# An antibody Fv against a DUF1311 domain-containing protein: notes on the interface

Target, a DUF1311 domain-containing protein from Roseibium sp.: MMGLVLPLLATAQENDPPKEIDCGYPLNNAERTFCADKALAEAEAAMDEAYRNLQEKLFAMDAELPDHLKGSPEALAKAQLAWRNYRDLDCKAYGFPFQGGTRGNALFRSCMIILTRQRADDLSATIEDYGN
Starting binder, an antibody Fv with heavy and light chains: VH: QVQLTESGPGLVAPSQSLSITCTVSGFSLTRHDVHWVRQPPGKGLEWLVVIDGAGGPFYNSALKSRLSISKDNSKSQVFLKMNSLQTDDTAMYYCARLNGDNYWGQGTTLTVSS VL: DIELTQSPATLSVTPGDSVSLSCRASQSVYDILHWYQQKSHESPRLLIKYASTSLSGIPSRFSGSGSGTDFTLSINSVETEDFGMYFCQQSYDDVFTFGGGTKLEIK

A model of the two together, with the target as the first chain:
């Protein structure tokens, strides 16, 4: 699957070009937060793609079953909803000793990135298991 | 017994700079963030800036070019500066601790007028 | 910065009515959204933190709900002391933002 390129319509013109943030070398806390938000968005996109691909596989597998044995896409949907709630609560708990400050915000983001990447990997691994 | 108290000039001419001080008691500036929020007369709340325990600032993006914040931990003071004041900068200016807590100063009024 | 849009701008009600105030975020803030009350000539007062957790001493007629981008403050049976301004505020980002506010006024 070729990568998707989103068109960006930028209308602002300035004398100085916008500063590019190098997420390999963030210079300050504001850049670190920007980079964490970017990483979380990328992890979410990867997880959503893996989830969508697994749902397509499950619908195809259900099509080969008698009606009373169908239901795996719905079971996965319930599992994914419960997992999202678990992630959000677990990461809230992780940052809670420092809640309402910049450290709590950073801990929340780190937790969210890690767990979301792990879920994306787990969903992709499940697709592979079913393919054989 | 957490308290925050703002002090500032009251009246400033356009194009001048605002300097206001927040003096805190009952907590350490190294352990808690302090925020500045303003409210123009009859209007809503506008968040300006925070300085965190480590001294790192985060600014309202629309005002970033005109704002600076600093602190003196040993004096329990936070300092806000805003440059290039215009009449629409007229507002009540509050310092606050907003970390799930409800601690606001009484506010200090700034009027920007010729 | 994360934009918070409050609606309606004004609610005119009779004491005893129940009302809901809306706050919508421009991106997900999870449950990291808070509600404030402000009466004339006073500093803002925190009512609800993390979407739904009432602070100690807040009357039980106040409740909050929502997550992600859509949030609601509900006031069950409005009392005369409840009239004033209500603001939502997010602290998910280190750059905080407030909503534009909803004025609750007597009809």
């Amino acid at each position: 699957m070729m990568g998707l390129v989103l068109p960006l319509l930028a209308t602002a013109q300035e004398n100085d070009p916008p500063k590019e943030i190098d997420c390999g070398y963030p210079l300050n806390n504001a850049e670190r937060t920007f980079c964490a938000d970017k990483a979380l968005a990328e992890a979410e996109a990867a997880m959503d793609e893996a989830y969508r691909n697994l749902q397509e596989k499950l619908f195809a597998m259900d099509a080969e079953l008698p009606d009373h044995l169908k239901g795996s896409p719905e079971a996965l949907a319930k599992a994914q909803l419960a997992w999202r709630n678990y992630r959000d609560l677990d990461c809230k708990a992780y940052g809670f000793p420092f809640q309402g400050g910049t450290r709590g915000n950073a801990l929340f983001r780190s937790c969210m990135i890690i767990l979301t990447r792990q879920r994306a990997d787990d969903l992709s691994a499940t697709i592979e298991d079913y393919g054989n | 017994q957490v308290q925050l108290t703002e002090s500032g000039p009251g009246l400033v001419a356009p194009s001048q700079s605002l300097s206001i001080t927040c003096t805190v008691s009952g907590f350490s500036l190294t352990r808690h963030d302090v925020h500045w929020v303003r409210q123009p007369p009859g209007k809503g709340l506008e968040w300006l800036v925070v300085i965190d325990g480590a001294g790192g600032p985060f600014y309202n993006s629309a005002l970033k070019s005109r704002l600076s914040i600093s602190k003196d931990n040993s004096k329990s003071q936070v300092f806000l500066k805003m440059n290039s004041l215009q009449t629409d900068d007229t507002a009540m200016y509050y310092c606050a601790r907003l970390n799930g807590d409800n601690y606001w100063g009484q506010g200090t009024t700034l009027t920007v007028s010729s | 910065d994360i934009e918070l849009t409050q609606s309606p701008a004004t609610l005119s009600v009779t004491p005893g009515d129940s009302v809901s105030l809306s706050c919508r975020a421009s991106q997900s803030v999870y449950d990291i959204l808070h509600w404030y009350q402000q009466k004339s000539h006073e500093s803002p007062r925190l009512l609800i933190k993390y979407a739904s957790t009432s602070l100690s001493g807040i009357p039980s007629r106040f409740s909050g709900s929502g997550s992600g981008t859509d949030f609601t403050l509900s006031i069950n049976s409005v009392e005369t002391e409840d009239f004033g301004m209500y603001f939502c505020q997010q602290s998910y980002d280190d750059v905080f933002t407030f909503g534009g506010g909803t004025k609750l006024e007597i009809k």

## The site and the starting contacts

The structures below are models, and the effects on binding are computed estimates that no experiment has tested. Residues are numbered sequentially along each chain shown, not by an antibody scheme.

The site on the target was mostly helical, with Asn29, Thr33, Asp37, Asp88, Lys92, Thr102, Asn105, Phe108, Arg109 and Met112 on helices and Gln99 to Gly101 in a loop. It mixed a greasy patch (Phe108, Met112) with polar and charged side chains.

In the starting model, heavy Asp52 hydrogen-bonded to target Thr102, and heavy Phe58 lay against target Asn29, Ala30 and Thr102. On the light chain, Tyr30 covered target Asp88, Phe108 and Met112, Asp31 formed a salt bridge with target Lys92, and Tyr50 rested on that same lysine. Light Tyr92 contacted target Asp37, Phe108 and Arg109, while light Asp94 bonded to target Thr33 and Asn105.

Each variant was built on the best design so far. If it was predicted to be advantageous, all its replacements were kept; otherwise all were dropped.

## Light-chain loops over the helices

The first variant combined light I32E in CDR-L1 with light D94S in CDR-L3. It was predicted to be severely damaging, so the starting design stood. Ile32 had only grazed target Phe108, whereas Asp94 had hydrogen-bonded to target Thr33 and Asn105 and lain against Thr102. Neither new residue could be placed reliably, so their contacts are unknown. One possible reason is that Glu32 put a charge beside greasy Phe108.

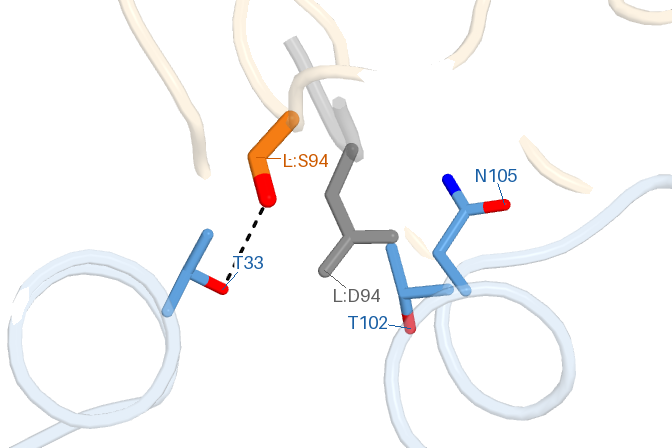
Light D94S, with the old side chain in gray, the new one in orange and target Thr33, Thr102 and Asn105 in blue. Each close-up shows one of several predicted models, with close polar atoms joined by dashes; only those that persist from model to model count as bonds in the text.

The next variant carried light Y30D in CDR-L1 and light S54L in CDR-L2. The prediction was again strongly damaging, and neither replacement was kept. Tyr30 had covered target Asp88, Phe108 and Met112; Ser54 had no lasting contact with the target. The variant's pose was not dependable. Asp30 would probably suit this spot poorly, being small and negative next to target Asp88.

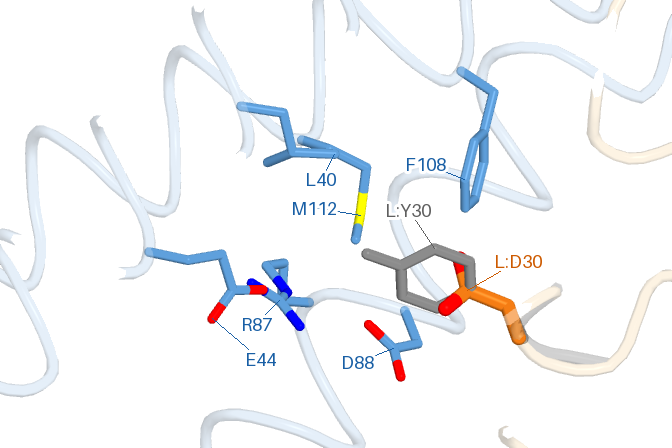
Light Y30D laid onto the earlier design's pose, with target Leu40, Glu44, Arg87, Asp88, Phe108 and Met112.

Light Y30F was then paired with light Y50A in CDR-L2. This variant too was predicted to be highly damaging and was dropped. Phe30 kept the aromatic ring and lost only the hydroxyl, while Ala50 removed nearly all of the side chain that had rested on target Lys92. That lost bulk may have mattered, but the uncertain model and the paired replacements leave the two effects unseparated.

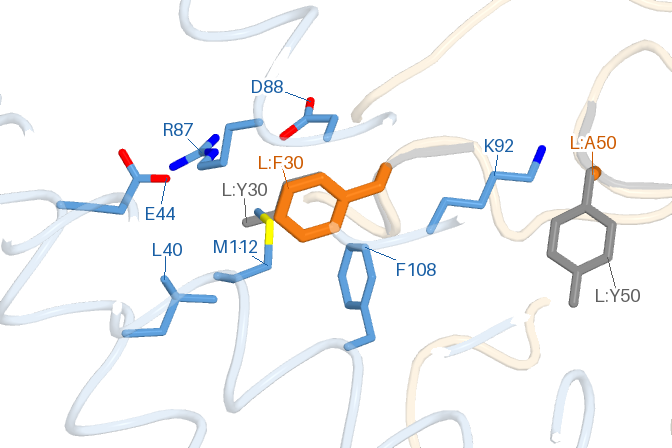
Light Y30F and Y50A laid onto the earlier design's pose, with target Leu40, Glu44, Arg87, Asp88, Lys92, Phe108 and Met112.

## Heavy CDR-H1 and CDR-H2, then light CDR-L3

Heavy H32Y in CDR-H1 and heavy P57K in CDR-H2 were tried together. The pair was predicted to be advantageous, and both became part of the best design so far. Neither position had a steady contact with the target before or after, and heavy Asn99 even lost its contact with target Gly100. The contacts do not explain the gain.

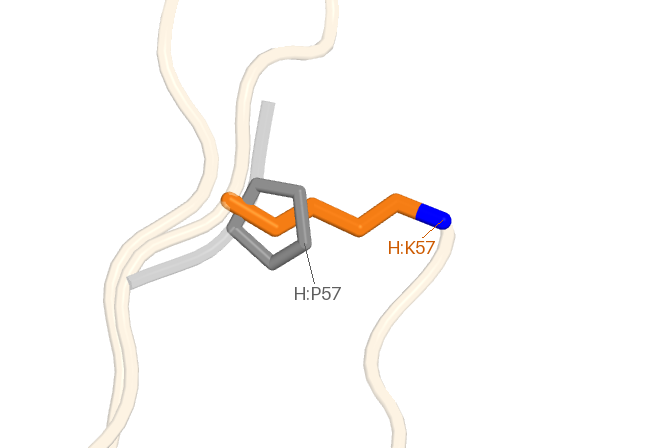
Heavy P57K, with no target residue close enough to be drawn.

Light D94N and light F96I, both in CDR-L3, came next. The variant was predicted to be advantageous, and both replacements were carried forward. Asn94 kept its contact with target Thr102 and its hydrogen bond to Asn105 but gave up the one to Thr33. Light Tyr92 gained a backbone hydrogen bond to Asn105, and light Asp93 no longer sat close to the like-charged target Asp37. Ile96 lost only a marginal touch on target Gly100. Removing one negative charge from a loop near Asp37 may have helped, though the share of each replacement is unknown.

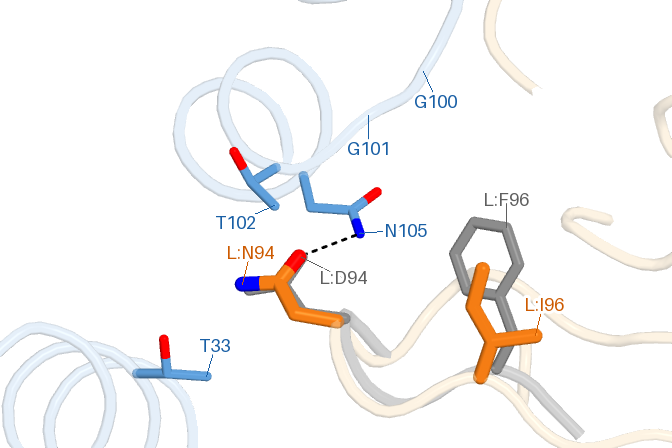
Light D94N and F96I, with target Thr33, Gly100, Gly101, Thr102 and Asn105.

## Heavy Phe58 and light Tyr30

One variant joined heavy F58M in CDR-H2 to light Y30K. It was predicted to be severely damaging, and the best design so far was unchanged. Phe58 had lain against target Asn29 and Thr102, and Tyr30 still covered Asp88, Phe108 and Met112. No trustworthy pose showed what replaced those contacts. Lysine has no ring to cover the greasy Phe108 and Met112, which may be part of the problem.

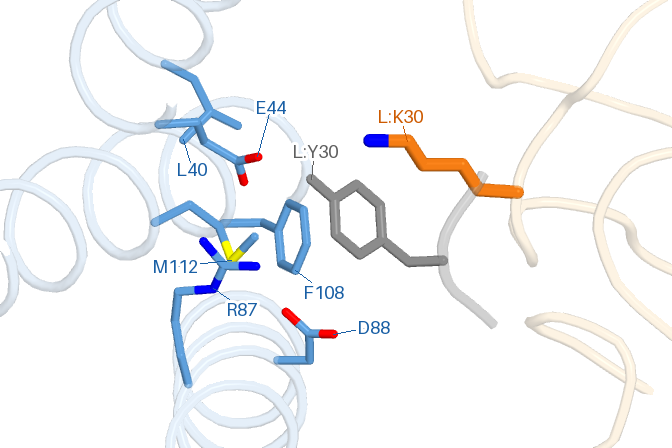
Light Y30K, with target Leu40, Glu44, Arg87, Asp88, Phe108 and Met112.

Heavy F58H was combined with light N94D, which restored the starting residue at that light-chain position. The prediction was strongly damaging, so Phe58 and Asn94 remained. His58 still touched target Asn29 but lost Thr102, perhaps because its ring is smaller and more polar. Asp94 kept the contacts Asn94 had made with Thr102 and Asn105. Light Tyr92 regained a hydrogen bond to target Asp37 but lost its backbone bond to Asn105.

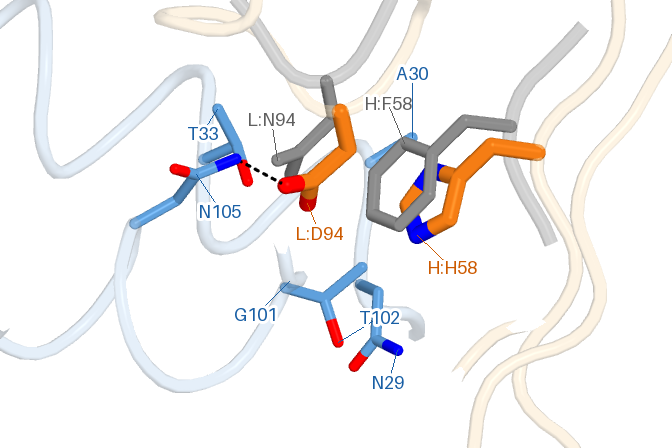
Light N94D and heavy F58H, with target Asn29, Ala30, Thr33, Gly101, Thr102 and Asn105.

Heavy G56K in CDR-H2 was tested with light Y30R. This variant was also predicted to be highly damaging and was not kept. Gly56 had made only slight contact with target Asn29, so the larger known contact at stake was that of Tyr30. The new side chains had no reliable placement. Arginine's positive charge might have suited target Asp88, but it is a poor match for Phe108 and Met112.

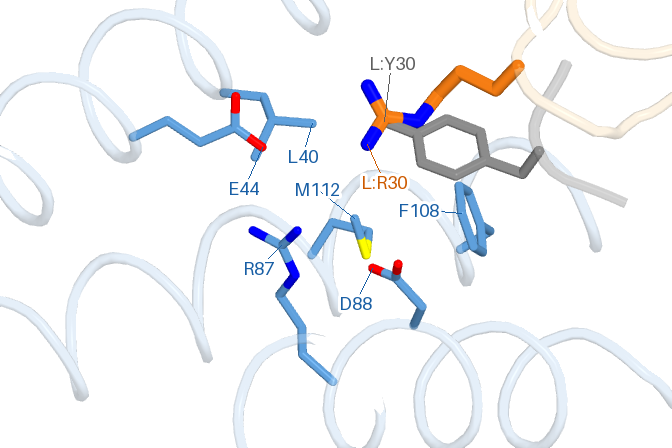
Light Y30R, with target Leu40, Glu44, Arg87, Asp88, Phe108 and Met112.

## Light CDR-L2 and CDR-L3 against the helices

Light Y50V and light Y92N were introduced together. They were predicted to be severely damaging, and both tyrosines stayed. Val50 still touched target Lys92 and added target Phe96. Asn92 kept a backbone hydrogen bond to target Arg109 but lost the one to Asn105, along with all of the side-chain packing on Phe108 and Arg109. The binder also shifted, bringing new heavy-chain hydrogen bonds from Asp33 to Thr102 and from Asp52 to Asn29. Losing the aromatic ring at position 92 is a likely contributor.

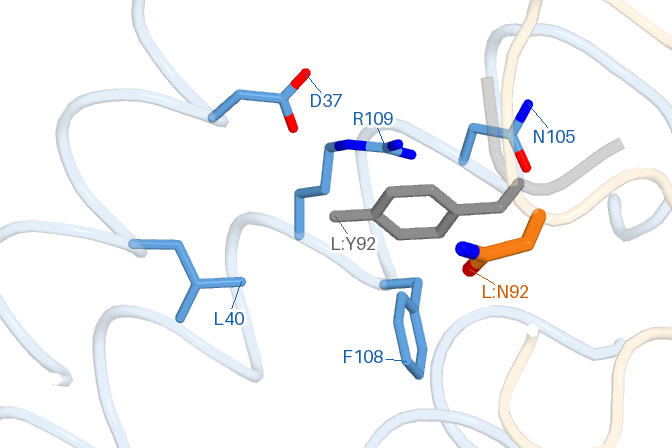
Light Y92N, with target Asp37, Leu40, Asn105, Phe108 and Arg109.

Light Y30K returned, this time beside light D93E in CDR-L3. The outcome was predicted to be strongly damaging once more, and the best design so far held. Asp93 had made only passing contact with target Asn105 and Arg109, and glutamate keeps its charge on a longer side chain. With no dependable pose, the new contacts cannot be read. The loss of Tyr30's aromatic cover is the plainer suspect, since Lys30 had also appeared in an earlier damaging variant with a different partner.

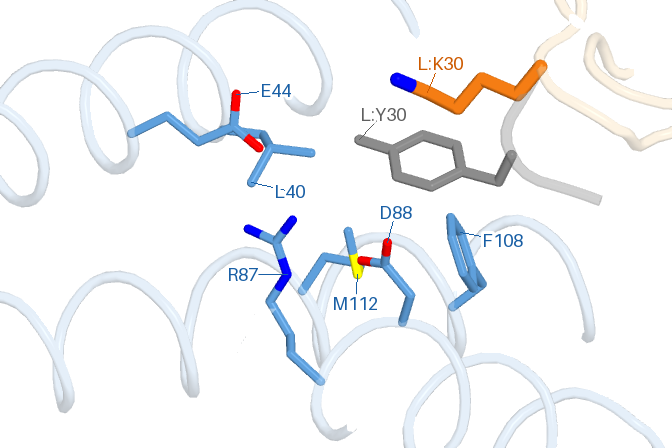
Light Y30K in the variant with light D93E, with target Leu40, Glu44, Arg87, Asp88, Phe108 and Met112.

## Heavy aspartates at Thr102

Heavy D33H in CDR-H1 and heavy D52H in CDR-H2 were made as a pair. The variant was predicted to be highly damaging, and both aspartates were retained. Asp33 had hydrogen-bonded to the backbone of target Thr102, while Asp52 had bonded to and packed against the same residue. The model did not settle on a position for either histidine. A bulkier ring without a carboxylate may fit poorly here, but the two positions were not tested apart.

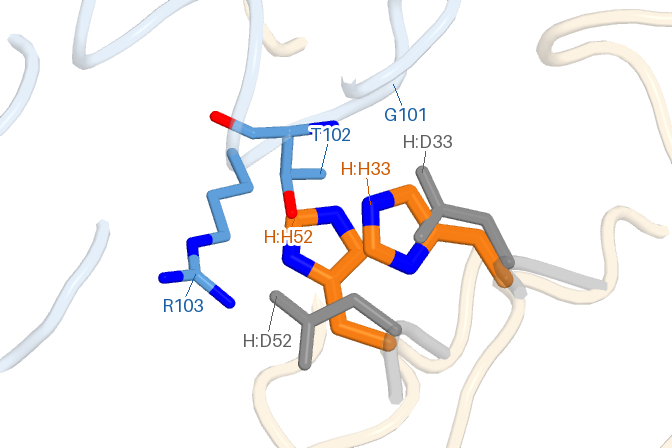
Heavy D33H and D52H laid onto the earlier design's pose, with target Gly101, Thr102 and Arg103.

## Light CDR-L1 and CDR-L2 around Lys92 and Phe108

Light Y30M was joined to light Y50D. It was predicted to be severely damaging, and neither was adopted. Met30 still reached target Asp88 and Phe108 but no longer touched Met112. Asp50 exchanged tyrosine's packing on target Lys92 for a salt bridge, and light Tyr92 lost its backbone hydrogen bond to Asn105. The new charge pairing evidently did not make up for the other changes in the model, perhaps because two aromatic surfaces had gone.

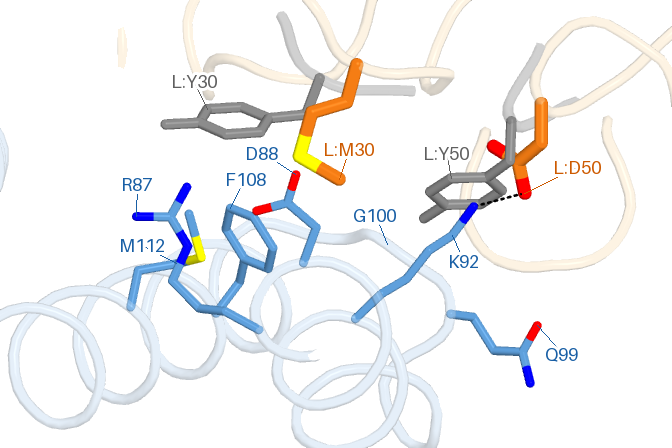
Light Y30M and Y50D, with target Arg87, Asp88, Lys92, Gln99, Gly100, Phe108 and Met112.

Heavy A54D in CDR-H2 was paired with light I32F. The pair was predicted to be advantageous, and both replacements joined the best design so far. Residue 54 had no steady target contact either way. Phe32, however, packed against target Lys92 and Phe108, where Ile32 had only grazed Phe108. The larger aromatic surface is a reasonable explanation, although Asp54 cannot be ruled out as a contributor.

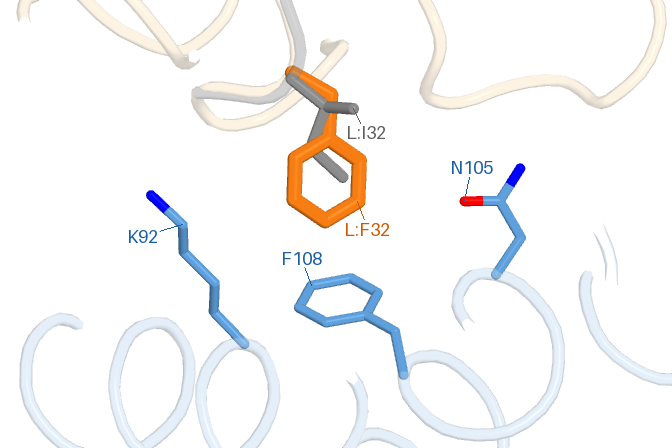
Light I32F, with target Lys92, Asn105 and Phe108.

Light Y30L and light F32D were then combined. The prediction was strongly damaging, leaving Tyr30 and Phe32 in place. Leu30 held on to target Asp88 and Phe108 but lost Met112. Asp32 formed a salt bridge with target Lys92 in place of Phe32's packing on Lys92 and Phe108. Light Tyr50 lost its contact with Lys92, light Tyr92 its backbone bond to Asn105, and heavy Gly100 its backbone bond to target Gln99. Trading aromatic surface for charge probably weakened the modelled fit.

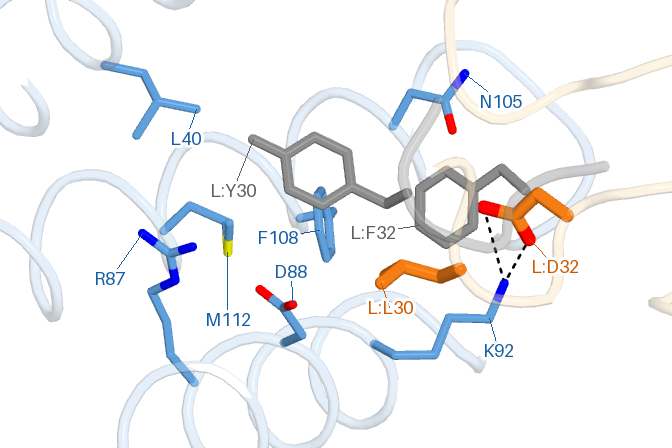
Light Y30L and F32D, with target Leu40, Arg87, Asp88, Lys92, Asn105, Phe108 and Met112.

## The final design

The best design overall was the one carrying heavy H32Y/A54D/P57K and light I32F/D94N/F96I. Its predicted standing was far above that of the start, and its modelled interface was confident.

Final heavy and light chains: VH: QVQLTESGPGLVAPSQSLSITCTVSGFSLTRYDVHWVRQPPGKGLEWLVVIDGDGGKFYNSALKSRLSISKDNSKSQVFLKMNSLQTDDTAMYYCARLNGDNYWGQGTTLTVSS VL: DIELTQSPATLSVTPGDSVSLSCRASQSVYDFLHWYQQKSHESPRLLIKYASTSLSGIPSRFSGSGSGTDFTLSINSVETEDFGMYFCQQSYDNVITFGGGTKLEIK

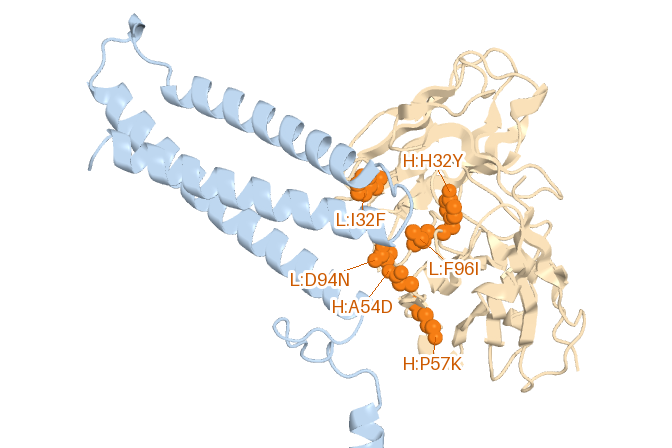
The whole final complex, with the target in pale blue, the binder in pale orange and the side chains that differ from the start as orange spheres.

## What this target wants from a binder

The predictions favor aromatic side chains on the light chain over target Lys92, Phe108 and Met112. Tyr30 is the clearest case: Asp, Phe, Lys, Arg, Met and Leu all appeared there in strongly damaging variants. Each had a partner, however, so the cost of any one is uncertain, especially for the conservative Phe. Tyrosine is likewise favored at light 50 and 92, and phenylalanine at light 32, with the same caution.

Light Asp31 already forms a salt bridge with Lys92 and was never varied. Adding another acid nearby, at light 32 or 50, gained a salt bridge in the models but cost aromatic packing, and those variants were predicted to be damaging.

At light 94, asparagine is favored: it contacts Thr102 and Asn105 without adding negative charge near Asp37. On the heavy chain, the predictions favor Asp33 and Asp52 at Thr102, and Phe58 against Asn29 and Thr102. Histidine, or methionine at position 58, is best avoided there, although no variant isolated these effects.

Heavy Tyr32, Asp54 and Lys57 and light Ile96 came with predicted gains but make no steady contact with the target, so they offer no clear contact rule.